Target, a DUF1857 domain-containing protein from an Acidobacteriota bacterium: MFSIDKTVPVNANLRPGDPVLARDHIWEGLLMKAYDARPFVHLMTKCNVTREFENGIERDIVFRGMELTERLIFHPKTKVEFLRTKGIEMGTITNEIVEDSTGDLHLRFAFSLERADMKPGSAEEKEFGAGYAQGYLVSVQRTIDTIRKLVRAGKLRVRE

Starting design, a 64-residue minibinder: SQEEIREVYKLFFLIVYYIHSYFKNGDAPGIDKIKERIKKFNRYQLRFLIEALIEYLEQILESQ

Predicted structure:
């Protein structure tokens, strides 16, 4: 098992003219990514919603050479939980919108995952997991940046 | 193929670990394992690995 739990500030290091993202911007972006993650992530070649529920979806993805099935649970304007239920990589992922003590928005990302192609507790798993965690930080920043681009271009629907 | 891309990313994240180990400790034990695995890649896999590394470095520089 390899895991991480970290936060990334949403509105840090803005350039002049960059829109400030509100909670609703981030939430709508997370929903867009849930229904089709391909614009948000590199090397996802398939993202098909196979079932819809009142509080989430199930989807099949092809991502970095992995064929995976995920069940997503939506907590509106708060978080998306991912349960990877089929494929070589299984476990849980959480993307949660949080505020610090000053009201500034952060995106919390946490995962707890295992790979079928690595022995649990092995040195290989630990080394891979450490690298994976660093790559995941970069992917979260890319997700935030993509949401900001969509807001700037007027391509993200937010009530109000 | 999907299997070929999967092997690229498996090695890619080991390289990321090596890079951060070097910056943290001044030492990168395990580089020989990376060299041996790269020798087994075809041209398609090498292209994907190079592109993944470039994208990673670009994203690190942009987040400064």
């Amino acid at each position: 098992m390899f895991s991480i739990d970290k936060t990334v500030p949403v509105n840090a290091n803005l350039r002049p003219g960059d829109p400030v993202l509100a909670r609703d911007h981030i939430w709508e972006g997370l929903l867009m990514k849930a229904y089709d993650a391909r614009p948000f992530v590199h090397l996802m070649t398939k993202c098909n919603v196979t079932r819809e529920f009142e509080n989430g979806i199930e989807r099949d993805i092809v991502f970095r050479g992995m064929e995976l099935t995920e069940r997503l649970i939506f907590h509106p304007k708060t978080k998306v939980e991912f349960l990877r239920t089929k494929g070589i990589e299984m476990g849980t992922i959480t993307n949660e919108i949080v505020e610090d003590s000053t009201g500034d928005l952060h995106l919390r990302f946490a995962f707890s995952l295992e790979r079928a192609d690595m022995k649990p507790g092995s040195a290989e798993e630990k080394e891979f997991g450490a690298g994976y965690a660093q790559g995941y930080l970069v992917s979260v920043q890319r997700t935030i940046d993509t949401i900001r681009k969509l807001v700037r271009a007027g391509k993200l629907r937010v009530r109000e | 193929s999907q299997e070929e891309i999967r092997e690229v990313y498996k090695l890619f994240f080991l390289i990321v670990y090596y890079i951060h180990s070097y910056f943290k400790n001044g030492d990168a034990p395990g580089i020989d394992k990376i060299k041996e695995r790269i020798k087994k890649f075809n041209r398609y896999q090498l292209r994907f690995l190079i592109e993944a590394l470039i994208e990673y470095l670009e994203q690190i520089l942009e987040s400064q």

The site combines a helical surface of the target, from E124 to D145, with loops carrying H42, L43, R64, G65 and D117. The binder lays its first helix across both, while its third meets target H42, L43, V138 and R142. All structures and binding outcomes here are computed, with no measurements behind them.

## Variant 1: S21→R

Binder S21, in the first helix, has no lasting contact with the target. With arginine, predicted binding is stronger. R21 makes no lasting contact either, and although binder Q59 now meets target R142, the cause is unclear. This variant becomes the parent sequence, the base for further mutations.

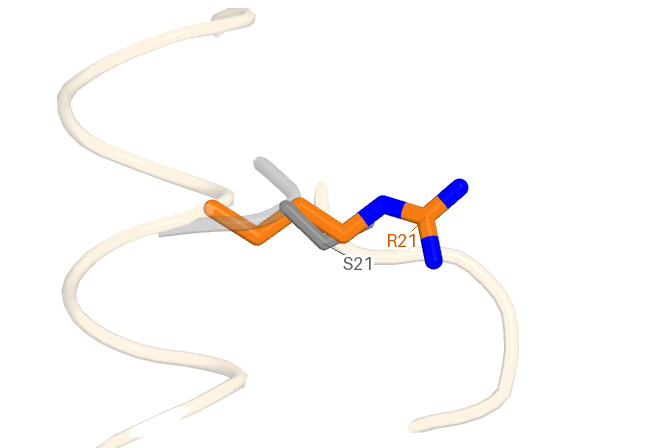
S21→R, with no target residue near enough to draw; close-ups show old side chains in gray, new ones in orange and target residues in blue. Here and below, any dashes link polar atoms that lie close in one sampled model; the description keeps to bonds found in a majority of the models.

## Variant 2: F13→A and Y17→M

In the first helix, F13 rests against target R64, F128, G131 and Y132, and Y17 against E127 and A130. The predicted loss is large. A13 gives up target R64 and Y132, and M17 trades E127 for G131. Removing either ring could leave the surface poorly filled.

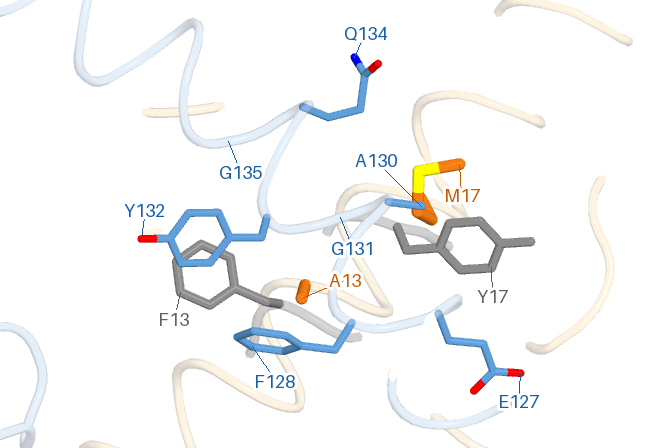
F13→A and Y17→M beside target E127, F128, A130, G131 and Y132.

## Variant 3: F13→L and Y56→R

F13 covers the target's F128 and Y132 patch, while third-helix Y56 touches target V138. By the model, this variant is far less likely to bind. It cannot be placed reliably, so contacts do not reveal which mutation is responsible.

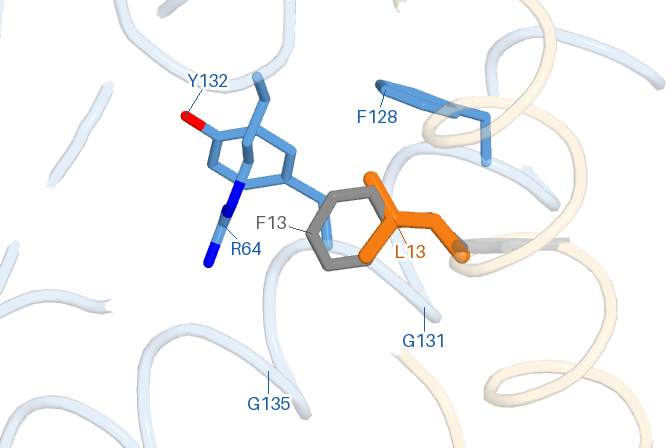
F13→L laid onto the parent's pose, near target R64, F128, G131 and Y132.

## Variant 4: F13→H and Y18→I

F13 lies among target R64, F128, G131 and Y132, and Y18 grazes E127. Predicted binding is much weaker. H13 loses target R64, and I18 has no steady partner. A smaller, more polar ring may suit this patch poorly, though Y18→I could contribute.

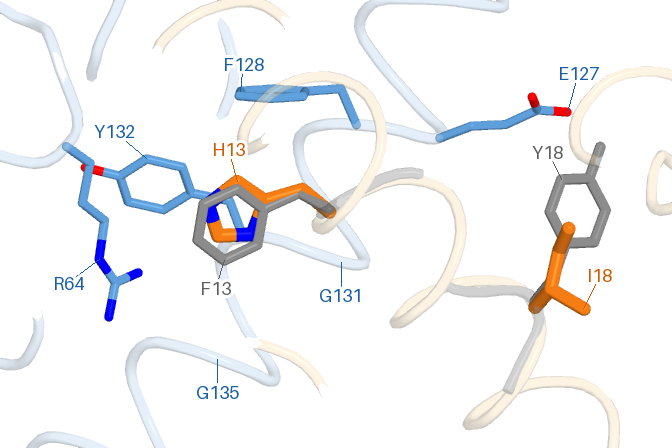
F13→H and Y18→I near target R64, E127, F128 and Y132.

## Variant 5: Y9→F and F13→Y

Y9 lies against target L43 and R64, one helical turn from F13 on its aromatic patch. The pair brings a predicted gain. F9 keeps the same partners, while Y13 retains target F128, G131 and Y132 and hydrogen-bonds to R64. Keeping both rings while adding that bond plausibly helps, though neither mutation is tested alone. Both enter the parent sequence.

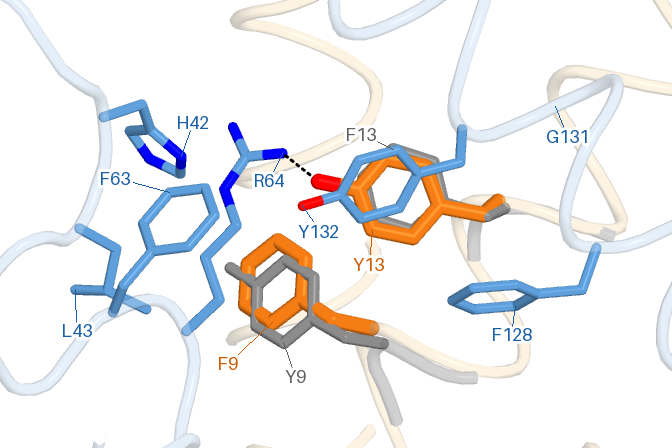
Y9→F and F13→Y with target L43, R64, F128 and Y132.

## Variant 6: I5→F and F9→L

I5 contacts target R64 and G65, and F9 contacts L43 and R64. Predicted binding weakens sharply. No dependable bound arrangement emerges, leaving crowding at position 5 and loss of the ring at 9 as conjectures.

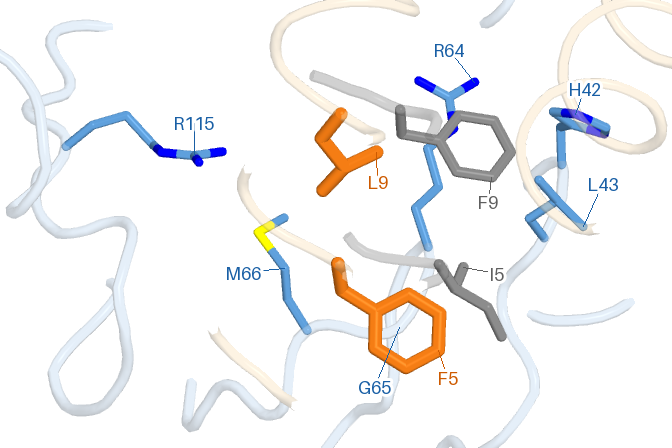
I5→F and F9→L beside target L43, R64 and G65.

## Variant 7: L14→I and S63→Q

L14 touches target E127, and S63, at the end of the third helix, only brushes Q141. The model rates this variant more likely to bind. I14 adds target F128, while Q63 lies against V138 and Q141 and hydrogen-bonds to the V138 backbone. Binder Y18 also gains a hydrogen bond to target E127. Closer packing and the longer amide's reach may both help, and both mutations are carried forward.

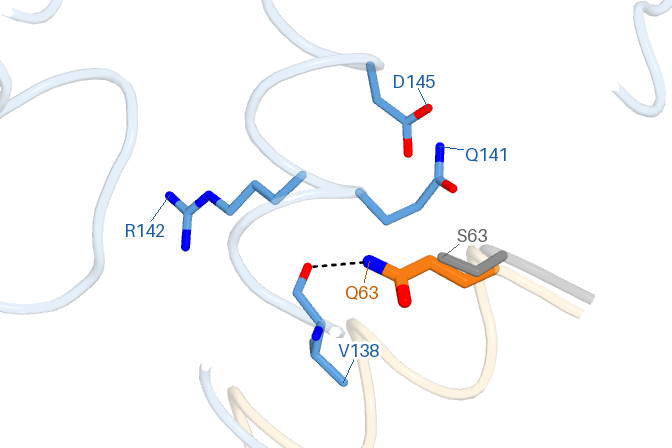
S63→Q with target V138, Q141, R142 and D145.

## Variant 8: Y17→K and R37→Y

Y17 covers target E127 and A130, while R37, in the second helix, forms a salt bridge with E124. A large predicted loss follows. K17 keeps the same neighbours, but Y37 has no steady contact. Either the missing ring or the broken bridge could matter.

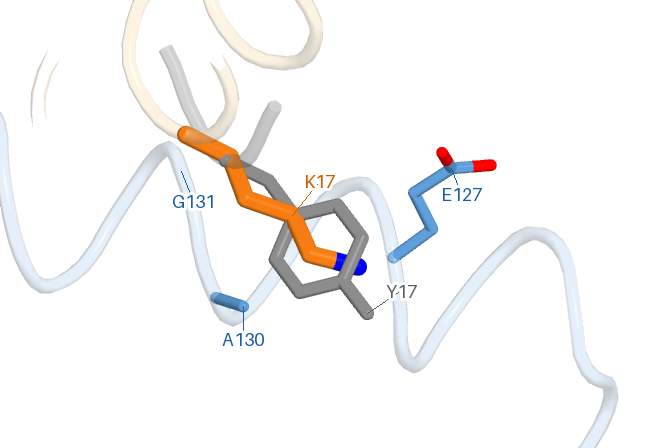
Y17→K beside target E127, A130 and G131.

## Variant 9: F9→W and Q63→W

F9 meets target H42, L43 and R64, and Q63 bonds to the V138 backbone. Predicted binding is weaker. W9 loses target H42, and W63 forfeits the bond, merely skimming Q141 and D145. The extra bulk apparently buys no better fit.

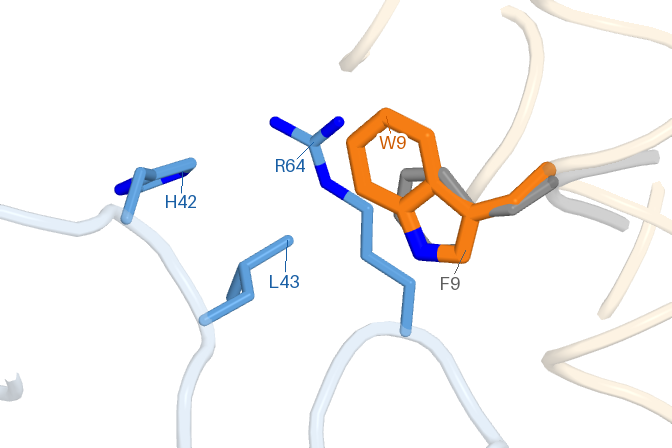
F9→W against target H42, L43 and R64.

## Variant 10: A52→E and Q59→E

In the third helix, A52 lightly contacts target H42, and Q59 lies against V138 and R142. Predicted binding is essentially unchanged. E52 hydrogen-bonds to target H42 and E59 pairs with R142, but binder E55 loses its contacts with both. The new interactions seem simply to replace old ones, and the parent sequence stands.

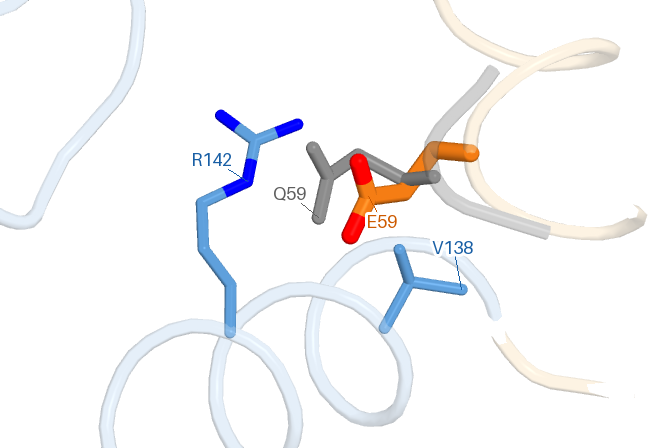
Q59→E with target V138 and R142.

## Variant 11: K10→M and Y56→D

K10 forms salt bridges with target D117 and E124, bonds to the D117 backbone and lies along M118 and F128; Y56 touches V138. The result is a predicted loss. M10 keeps only the nonpolar contacts, while D56 gains salt bridges to target R64 and R142. These may not repay the loss of lysine's polar network or tyrosine's ring.

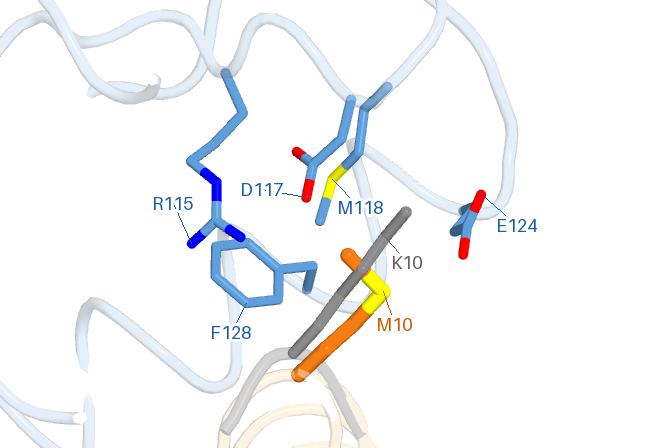
K10→M among target D117, M118, E124 and F128.

## Variant 12: Q59→L and Q63→L

Both glutamines touch target V138, with Q59 also reaching R142 and Q63 reaching Q141. This variant is less likely to bind, by the model. L59 retains only target V138, and L63 only Q141. Leucine cannot supply the side-chain hydrogen bond that Q63 makes, which may explain part of the loss.

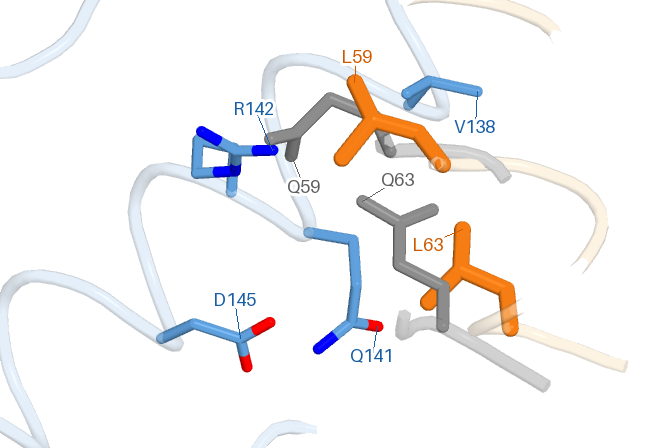
Q59→L and Q63→L near target V138, Q141 and R142.

## Variant 13: V16→I

V16, in the first helix, sits against target G131. Predicted binding holds about level. I16 touches the same glycine, so its added carbon seems to find nothing useful, and valine stays.

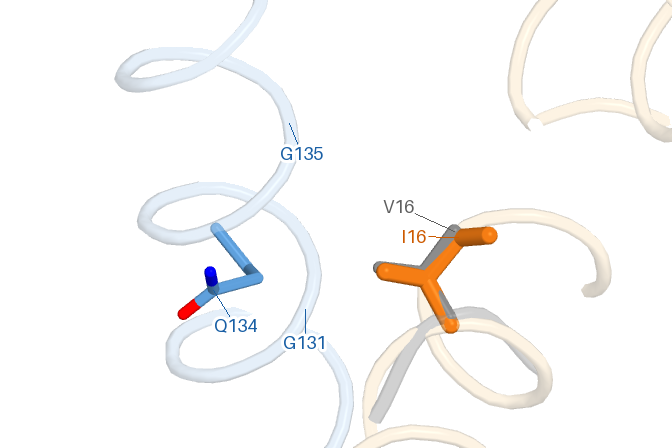
V16→I beside target G131, Q134 and G135.

## Variant 14: F9→E and F12→E

F9 lies against target H42, L43 and R64, while F12 just reaches R64. The model makes binding far less likely. E9 leaves target H42 and L43, pairing with R115 but approaching the like-charged E89, and E12 pairs with R64. Binder Q2, I5 and R6 lose loop contacts, suggesting that the helix shifts and that salt bridges substitute poorly for aromatic packing here.

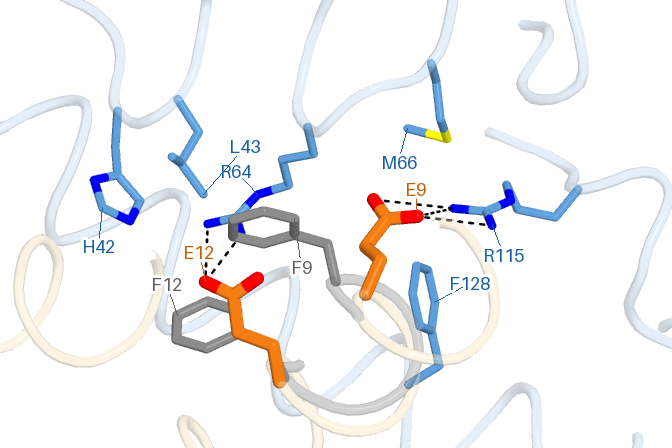
F9→E and F12→E with target H42, L43, R64 and R115.

## Variant 15: R6→L and Y56→R

R6 hydrogen-bonds to the target's G65 backbone and touches M66 and I88, while Y56 contacts V138. Predicted binding is far weaker. As in variant 3, which shares Y56→R, the binder's placement is uncertain. Repulsion from target R64 and R142, which aspartate reaches from position 56, is a possible cause.

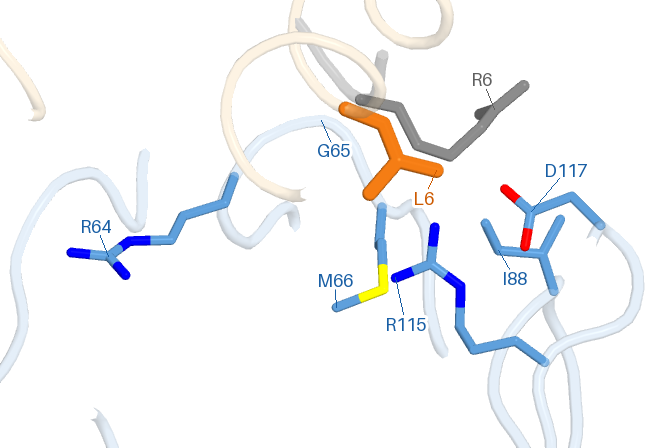
R6→L laid onto the parent's pose, near target G65, M66 and I88.

## Variant 16: R6→L

Here R6, with its bond to the target's G65 backbone, is replaced alone. The prediction scarcely moves. L6 still touches target G65 and I88, so the bond appears dispensable. This points to Y56→R as the main liability in variant 15, and possibly in variant 3. The parent sequence keeps R6.

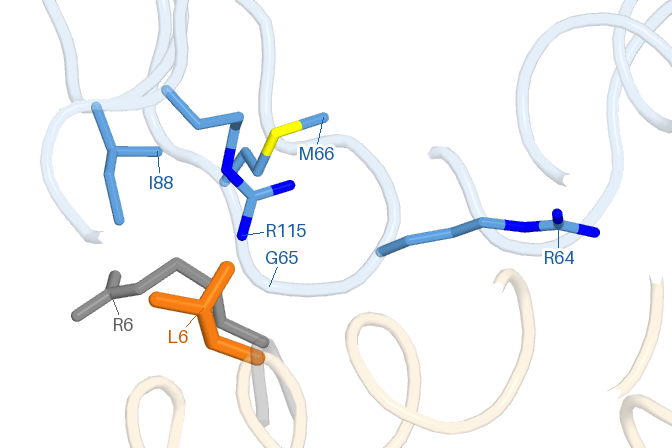
R6→L beside target G65, M66 and I88.

## Variant 17: R37→Q

R37 reaches from the second helix to pair with target E124. With glutamine, predicted binding is about the same, and the mutation is not adopted. Q37 has no steady contact, so the broken bridge alone is unlikely to explain variant 8. Suspicion shifts to Y17→K, although tyrosine at 37 may carry its own cost.

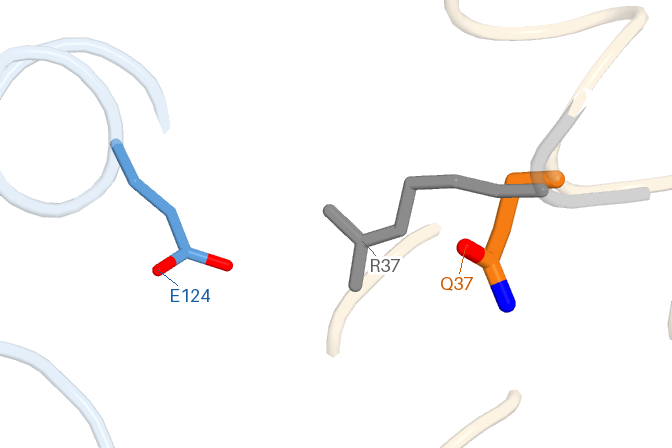
R37→Q near target E124.

## Variant 18: Q2→N

Q2, at the start of the first helix, touches target G65. There is no appreciable predicted gain or loss. N2 keeps that contact and hydrogen-bonds to target E67, but at this edge solvent may compete for the bond. Q2 remains.

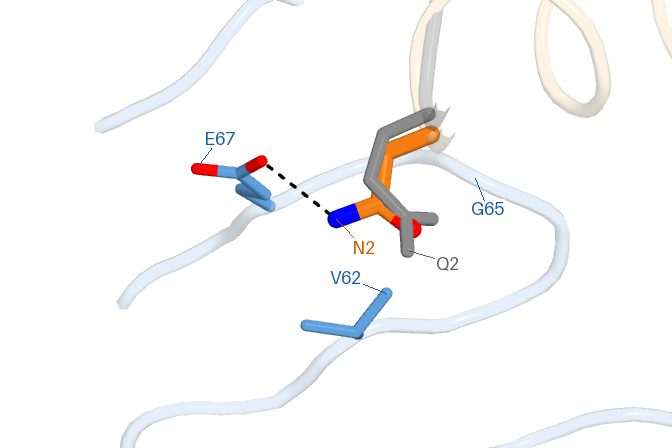
Q2→N with target V62, G65 and E67.

## What the target asks of a binder

The best design is variant 7, combining Y9→F, F13→Y, L14→I, S21→R and S63→Q, and its predicted binding is far stronger than that of the starting design.

Its sequence: SQEEIREVFKLFYIIVYYIHRYFKNGDAPGIDKIKERIKKFNRYQLRFLIEALIEYLEQILEQQ

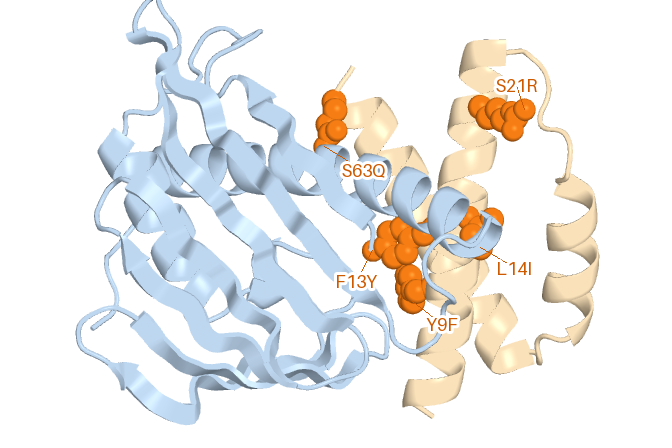
The final complex, with the target pale blue, the binder pale orange and side chains that differ from the start as orange spheres.

The predictions favor an aromatic face on the binder's first helix: phenylalanine at 9 against target H42, L43 and R64, tyrosine at 13 over F128, G131 and Y132, and tyrosine at 17 over E127 and A130. Alongside, they favor lysine at 10 for target D117 and E124, and isoleucine at 14 against F128. On the third helix, they favor tyrosine at 56 and a hydrogen-bonding glutamine at 63, both against target V138. These preferences come from paired mutations, so individual shares remain uncertain, while arginine at 21 helps for no evident reason.

Binder positions 2, 6, 16 and 37 tolerate the replacements tested singly. The predictions disfavor arginine at 56, variants that shrink or remove the rings at 9, 13 and 17, and those that put bulky or nonpolar side chains at 63. New salt bridges that displace existing contacts bring no predicted benefit.